Nanobody design against an actinomycete B12-binding domain

The site on this B12-binding domain-containing protein from Actinomycetes posed a problem of mixed chemistry. Its helices and neighboring strand set greasy side chains beside charged groups and exposed backbone, so a nanobody had to cover the former without stranding the latter. Nothing was tested at the bench: all structures and binding effects here were computed.

Target sequence: MSVHPIRTHPLRVTVSSVSSDAHMWNLVHLQLLLEEAGHEVTNLGVCPPDATVLDACRGADRPDLLVLSTVNGHGHLDGLRLVRTLRRDPGLAGLPVVIGGKLGVRGAADDRLGQRLLDAGFTAVFNETEEPAERLLADFLCFLGTLAATAPRIPVGAR

Starting nanobody: QVQLQESGGGLVQAGDSLRLSCTTSGSISSINYMGWFRQAPGEEREFGASITRSGVALYADSVKGRFTISRDNAKNTVYLQMNSLKAEDTAVYYCAASDSFRFVGPEFYAYWGQGTQVTVSS

A model of the two together, with the target as the first chain:
Amino acid sequence: MSVHPIRTHPLRVTVSSVSSDAHMWNLVHLQLLLEEAGHEVTNLGVCPPDATVLDACRGADRPDLLVLSTVNGHGHLDGLRLVRTLRRDPGLAGLPVVIGGKLGVRGAADDRLGQRLLDAGFTAVFNETEEPAERLLADFLCFLGTLAATAPRIPVGAR
Amino acid sequence: QVQLQESGGGLVQAGDSLRLSCTTSGSISSINYMGWFRQAPGEEREFGASITRSGVALYADSVKGRFTISRDNAKNTVYLQMNSLKAEDTAVYYCAASDSFRFVGPEFYAYWGQGTQVTVSS
Repeated sequence: MSVHPIRTHPLRVTVSSVSSDAHMWNLVHLQLLLEEAGHEVTNLGVCPPDATVLDACRGADRPDLLVLSTVNGHGHLDGLRLVRTLRRDPGLAGLPVVIGGKLGVRGAADDRLGQRLLDAGFTAVFNETEEPAERLLADFLCFLGTLAATAPRIPVGAR
Repeated sequence: QVQLQESGGGLVQAGDSLRLSCTTSGSISSINYMGWFRQAPGEEREFGASITRSGVALYADSVKGRFTISRDNAKNTVYLQMNSLKAEDTAVYYCAASDSFRFVGPEFYAYWGQGTQVTVSS
């Protein structure tokens, strides 16, 4: 039986907001979408201290992915601070970390903001200021599929 | 335009190591990712590893722990150190580059090398 050559595994995903934005609807929507896709989610809520986020990713609780989200256009500054600290921690240096939502407030600054975020240590950047949210969500799900992919030559169900 | 040149492929025995190199030239200031993909005969091209400009690496599960991606920004060169090679690692290995801020599958990489054959015999 021929099946699609790529299978994905459930990921353990930690999500958090990195701004003082009090709107939880973006995080709750993200969590529901990830759980519908079969992933296990730990939601740290709105604006936890950096140390709380980093501690949640250490040791036995280490996720496969950390997602930082914001809706107010200022979360990039908090994100830069957090990721720089994370990359200096040897136990977290290889952790995939992405940031998404409304990042930055100016068009020209937004072009350089993506590069600054990647240079600071993010794995990927999903900026709603430059792309519609539904496009970014589709791209994010594609990223998750790539991250979760296994060596898929032989269908798992055929055994 | 961006040009990519791979080197280092060849025929090796299972258990051996091999190091691939990929050098970029041209309009490289916008490149945010460099990566290695591979394609076995009759299969889709699959992700192996990627690295950002700042050195953040990501690996497919099938190569994690065995392959190491690294970069030398001064030489505009990305390396793939492949250890403990297995017959199933036999493939054409492609270097790729992306000017995107989003890491996604091969359809989002704009620039590709010609590929280098890696053959692992038992």

Residues are numbered sequentially along each chain, without an antibody numbering scheme. Each step altered the working design, meaning the best nanobody up to that point.

Step 1 was F101M/R102E/G105R, all in CDR3. F101 had lain against target G114 and Q115, with a backbone hydrogen bond to V125. R102 had formed a salt bridge with target D139, while G105 grazed C142 and T146. Predicted binding was weaker. The nanobody shifted, M101 only brushed V125, and neither new charged residue found a lasting partner. Placing an acid near D139 may have contributed.

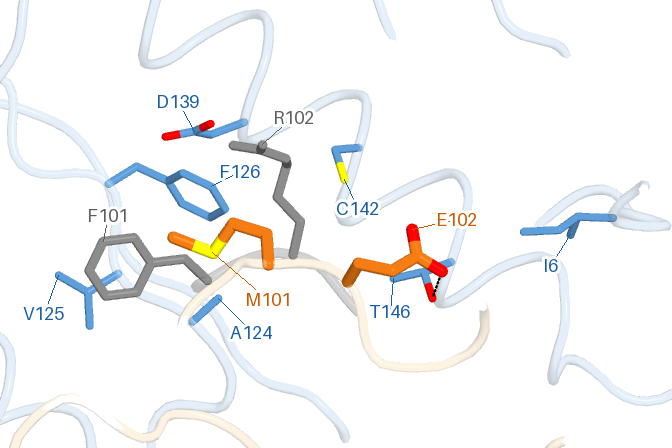
F101M and R102E near target V125 and D139, with old side chains gray, new ones orange and target residues blue. Dashes in these pictures mark polar contacts in a single prediction; the text follows the consensus of the predictions, so the two can differ.

Step 2, Y33M/R53K/F108L, touched all three CDRs of the starting design. Y33 had rested on target L118 and hydrogen-bonded to the T123 backbone; R53 had lightly touched Q115 and D119, and F108 had skimmed D139. The result was a large predicted loss, with no reliable placement. Methionine cannot reproduce tyrosine's hydroxyl bond, which is one possible cause.

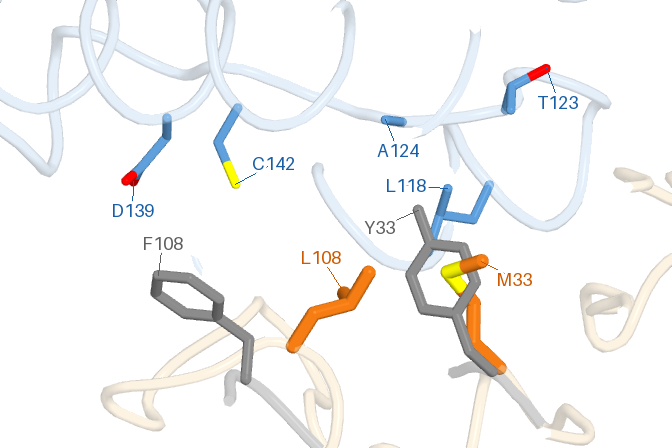
Y33M and F108L overlaid on the earlier pose, near target L118, T123 and D139.

Step 3 combined R53H/L58I/F101L. In CDR2, R53 had made only glancing contacts and L58 had leaned on target P96 and L147, while F101 in CDR3 covered G114 and Q115. The modelled interaction got much weaker. No dependable pose emerged, leaving the responsible change unidentified.

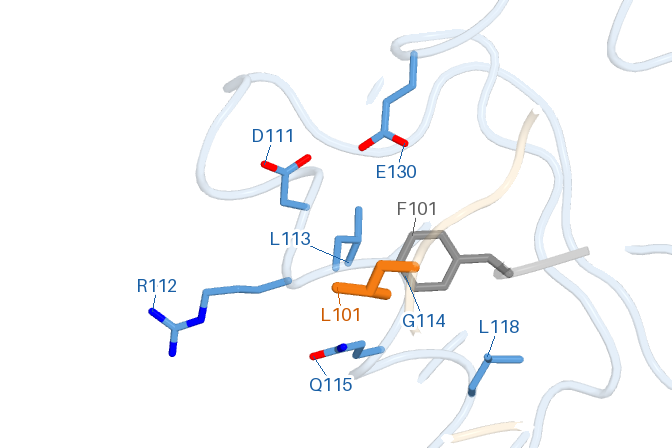
F101L overlaid on the earlier pose, near target G114, Q115 and L118.

In step 4, N32E/F101V/G105N replaced a CDR1 asparagine touching target L118, the ring over G114 and Q115, and the glycine beside C142. This was predicted to destabilize the complex severely. The nanobody bound differently, with E32 paired to target R135, V101 against A138 and C142, and N105 hydrogen-bonded to T8. These contacts apparently could not replace the original fit.

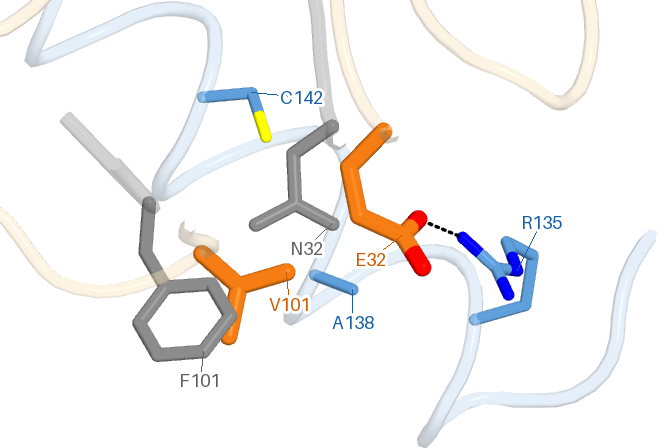
N32E and F101V with target R135, A138 and C142.

Step 5, Y33F/V56T, removed the hydroxyl from the tyrosine bonded to target T123 and added one at a CDR2 position touching R87 and G121. Predicted binding was far weaker, and the pose was uncertain. Either the missing hydrogen bond or the added polarity could account for that.

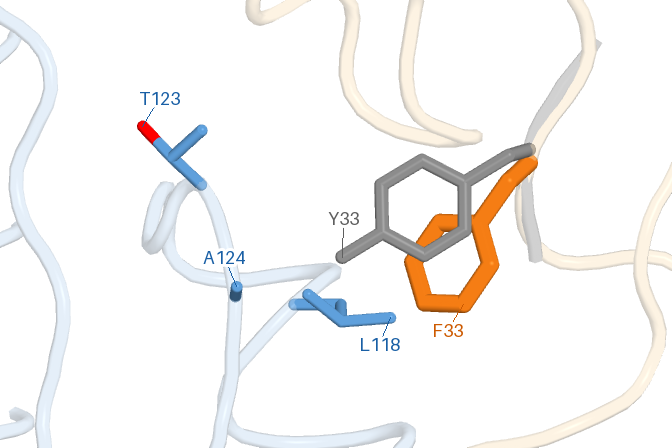
Y33F overlaid on the earlier pose, beside target L118, T123 and A124.

Step 6 tried N32G/L58F, at the residues contacting target L118 and the P96/L147 pair, respectively. A large predicted loss followed, without a credible pose. Glycine may have loosened CDR1, or the ring may have fitted poorly at 58.

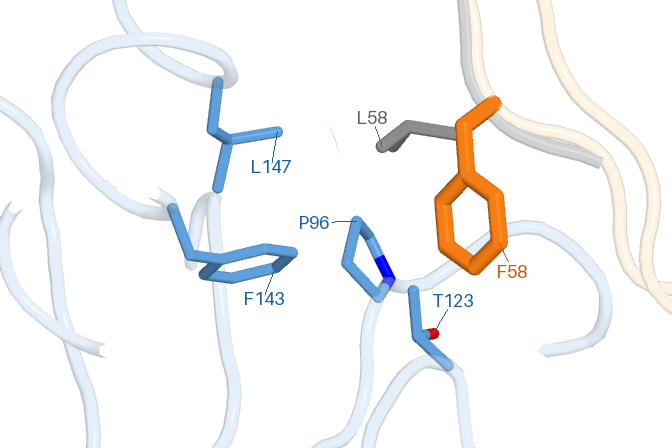
L58F overlaid on the earlier pose, among target P96, F143 and L147.

Step 7 was M34I/V104L. M34 in CDR1 had no regular target contact, and V104 in CDR3 reached only target C142. The modelled interaction got stronger, and this became the working design. I34 stayed off the target, but L104 spanned C142, F143 and T146. Binder S29 gained a hydrogen bond to target Q115 and binder F103 reached A124, although the bond between F101 and target V125 was lost. Leucine's longer reach across the helix probably helped, though an indirect effect of I34 remained possible.

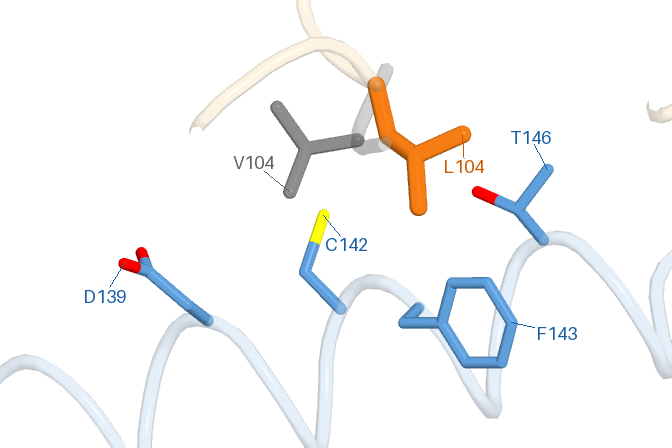
V104L against target C142, F143 and T146.

Step 8 added V56I/G105P. V56 now sat against target G121 and T123, and G105 had no persistent contact. The pair was predicted to destabilize the complex greatly. With no trustworthy pose, there were no contacts to explain why.

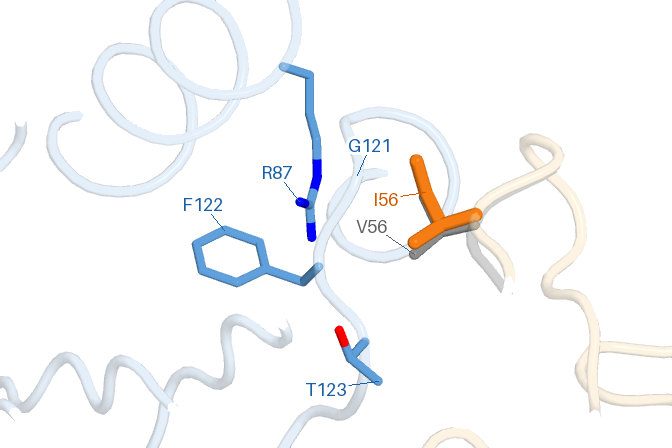
V56I near target R87, G121 and T123.

Step 9, S54Y/V56S, changed two CDR2 residues. S54 had hydrogen-bonded to the target's L118 backbone and touched D119, while V56 met G121 and T123. Predicted binding became much weaker, with no well-defined placement. Tyrosine may have crowded a close approach, and serine offered less nonpolar surface at 56.

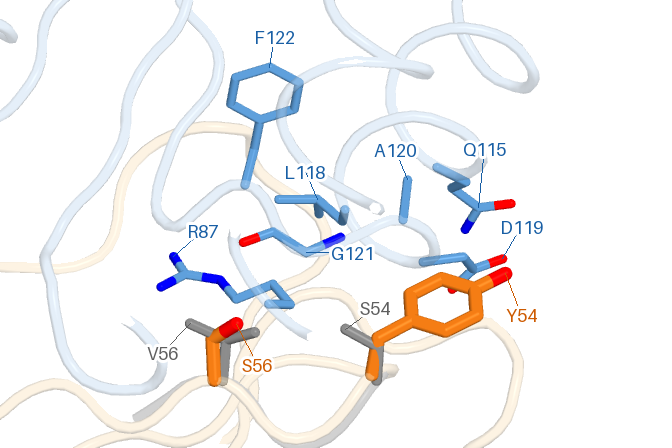
S54Y and V56S overlaid on the earlier pose, near target L118, D119 and G121.

Step 10 introduced S30G/L104P/G105P. S30 in CDR1 had just brushed target Q115, L104 had covered C142, F143 and T146, and G105 had been free. This gave a predicted loss and a shifted pose. P105 touched C142, but G30 and P104 held no stable contact. Giving up the leucine's packing was a likely cost.

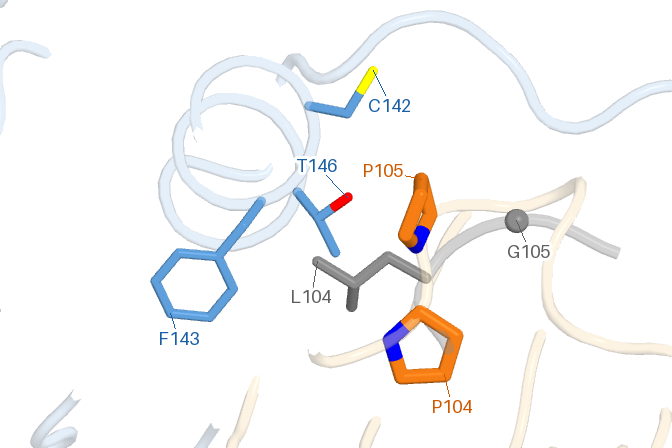
L104P and G105P beside target C142, F143 and T146.

Step 11 was S54G/V56I/G105P, replacing the serine bonded to target L118, the valine against G121 and T123, and the unengaged CDR3 glycine. It was predicted to stabilize the complex and was carried forward. G54 only grazed the target, I56 met R87 and G121, and P105 rested on C142. Binder T52 also settled against target T123, and binder R53 against L118 and D119. Only S54G separated this variant from step 8, so glycine made the difference in this background. Its small size and backbone freedom probably let CDR2 reseat, at the price of a hydrogen bond.

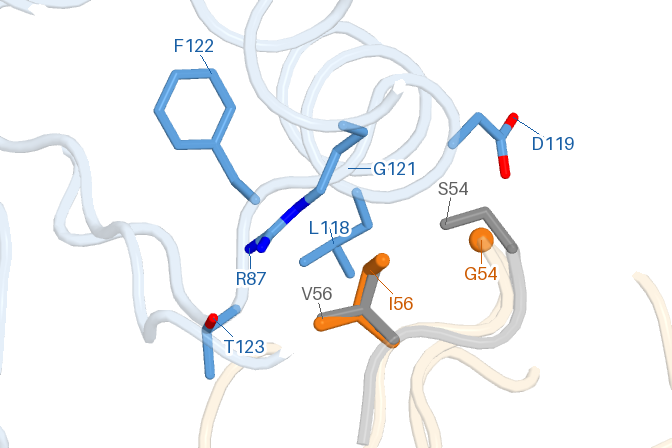
S54G and V56I near target R87, L118, D119 and G121.

Step 12 made R102Y/P106E in CDR3. R102 had kept its salt bridge to target D139, despite lying against the like-charged R135; P106 had no lasting contact. The modelled interaction got far weaker, and no convincing pose was found. Losing the ion pair, or proline's restraint on the loop, may have been responsible.

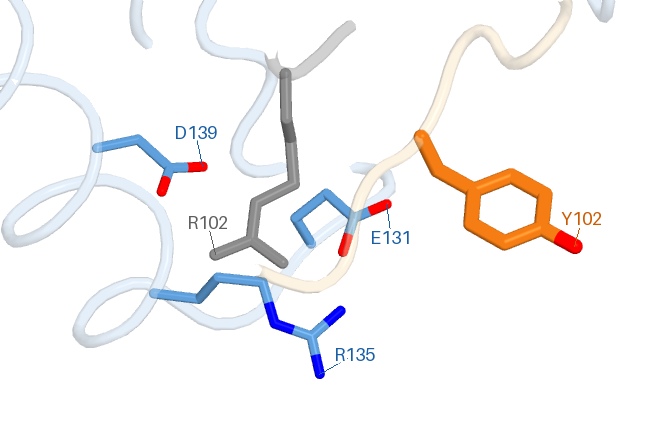
R102Y overlaid on the earlier pose, near target E131, R135 and D139.

Step 13, A57P/R102Y, replaced the same salt-bridging arginine along with a CDR2 alanine that had no steady partner. The predicted loss was again large. In a shifted pose, Y102 lay against target F126 and P57 remained unengaged. Every replacement of R102 had removed its positive charge and fared worse, suggesting that the D139 bridge mattered, although none was made alone.

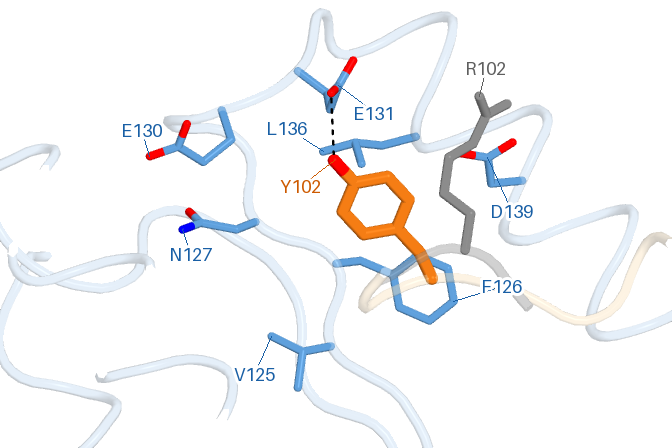
R102Y among target F126, L136 and D139.

Step 14 was S29G/F101Y/L104F. The backbone of S29 in CDR1 had bonded to target Q115, F101 had covered G114, Q115 and L118, and L104 had spanned C142, F143 and T146. Predicted binding was much weaker. G29 kept the bond, Y101 traded Q115 for V125, and F104 lost C142. Binder F103 also left target A124, so the bulkier residues may have unseated CDR3.

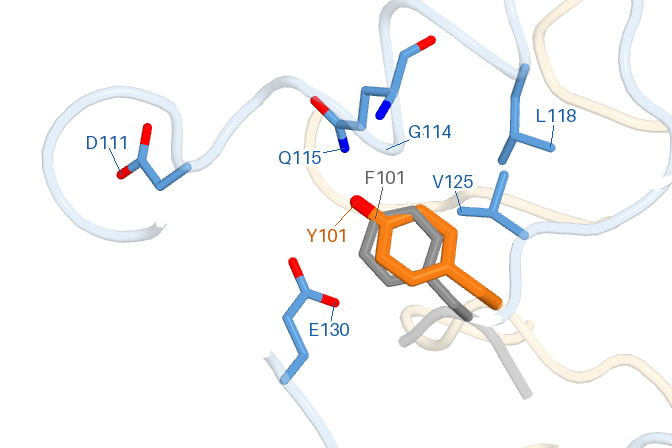
F101Y near target G114, Q115, L118 and V125.

Step 15 tried N32D/F101Q/L104I. N32 had hydrogen-bonded to target Q115 and touched L118, while F101 and L104 held their two helical patches. The changes were predicted to destabilize the complex strongly. D32 lost the hydrogen bond, Q101 kept only G114, and I104 kept only F143. Thinner coverage of both helices was the likely reason.

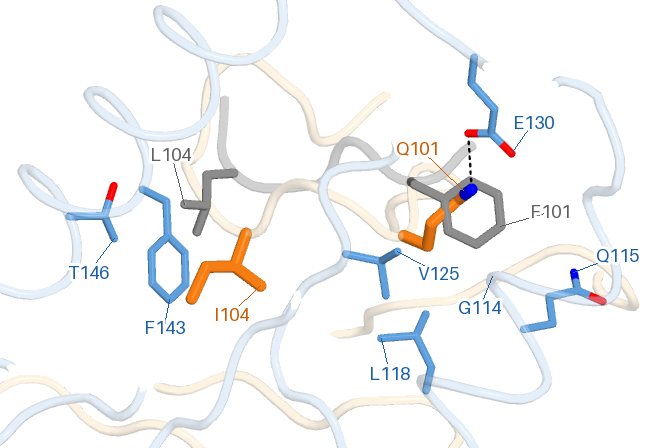
F101Q and L104I with target G114, L118, F143 and T146.

The best design overall came from step 11 and carried M34I/S54G/V56I/V104L/G105P. Its interface was modelled with confidence, and its predicted binding was stronger than that of the starting nanobody.

Final nanobody: QVQLQESGGGLVQAGDSLRLSCTTSGSISSINYIGWFRQAPGEEREFGASITRGGIALYADSVKGRFTISRDNAKNTVYLQMNSLKAEDTAVYYCAASDSFRFLPPEFYAYWGQGTQVTVSS

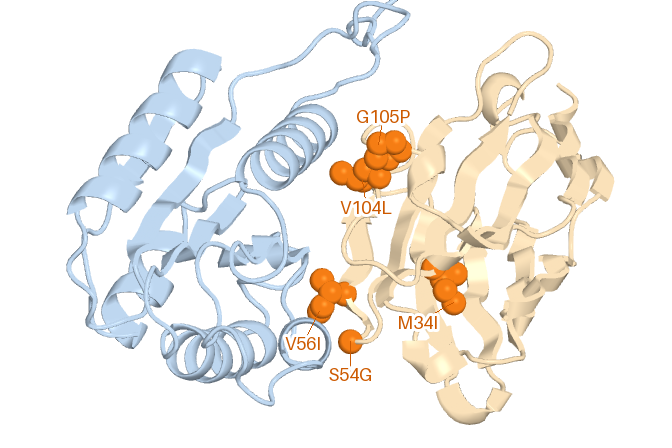
The final complex, with the target pale blue, the binder pale orange and side chains that differ from the start as orange spheres.

The predictions favored a binder that covered both helical patches and met the polar groups around them. In CDR3, that meant phenylalanine at 101 over target G114, Q115 and L118, arginine at 102 for D139, and phenylalanine at 103 against A124 and F143, with leucine at 104 spanning C142, F143 and T146. In CDR1, N32 and Y33 supplied hydrogen bonds to target Q115 and the T123 backbone. CDR2 did best with R53 pairing with target D119, aliphatic residues at 56 and 58, and glycine at 54, without which the I56/P105 pair fared badly. The predictions disfavored variants that removed the charge at 102 or the hydroxyl at 33, replaced F101, put bulk at 54 or polarity at 56, or swapped L104 for proline, isoleucine or phenylalanine. Because these changes came in groups, the individual preferences remained inferences.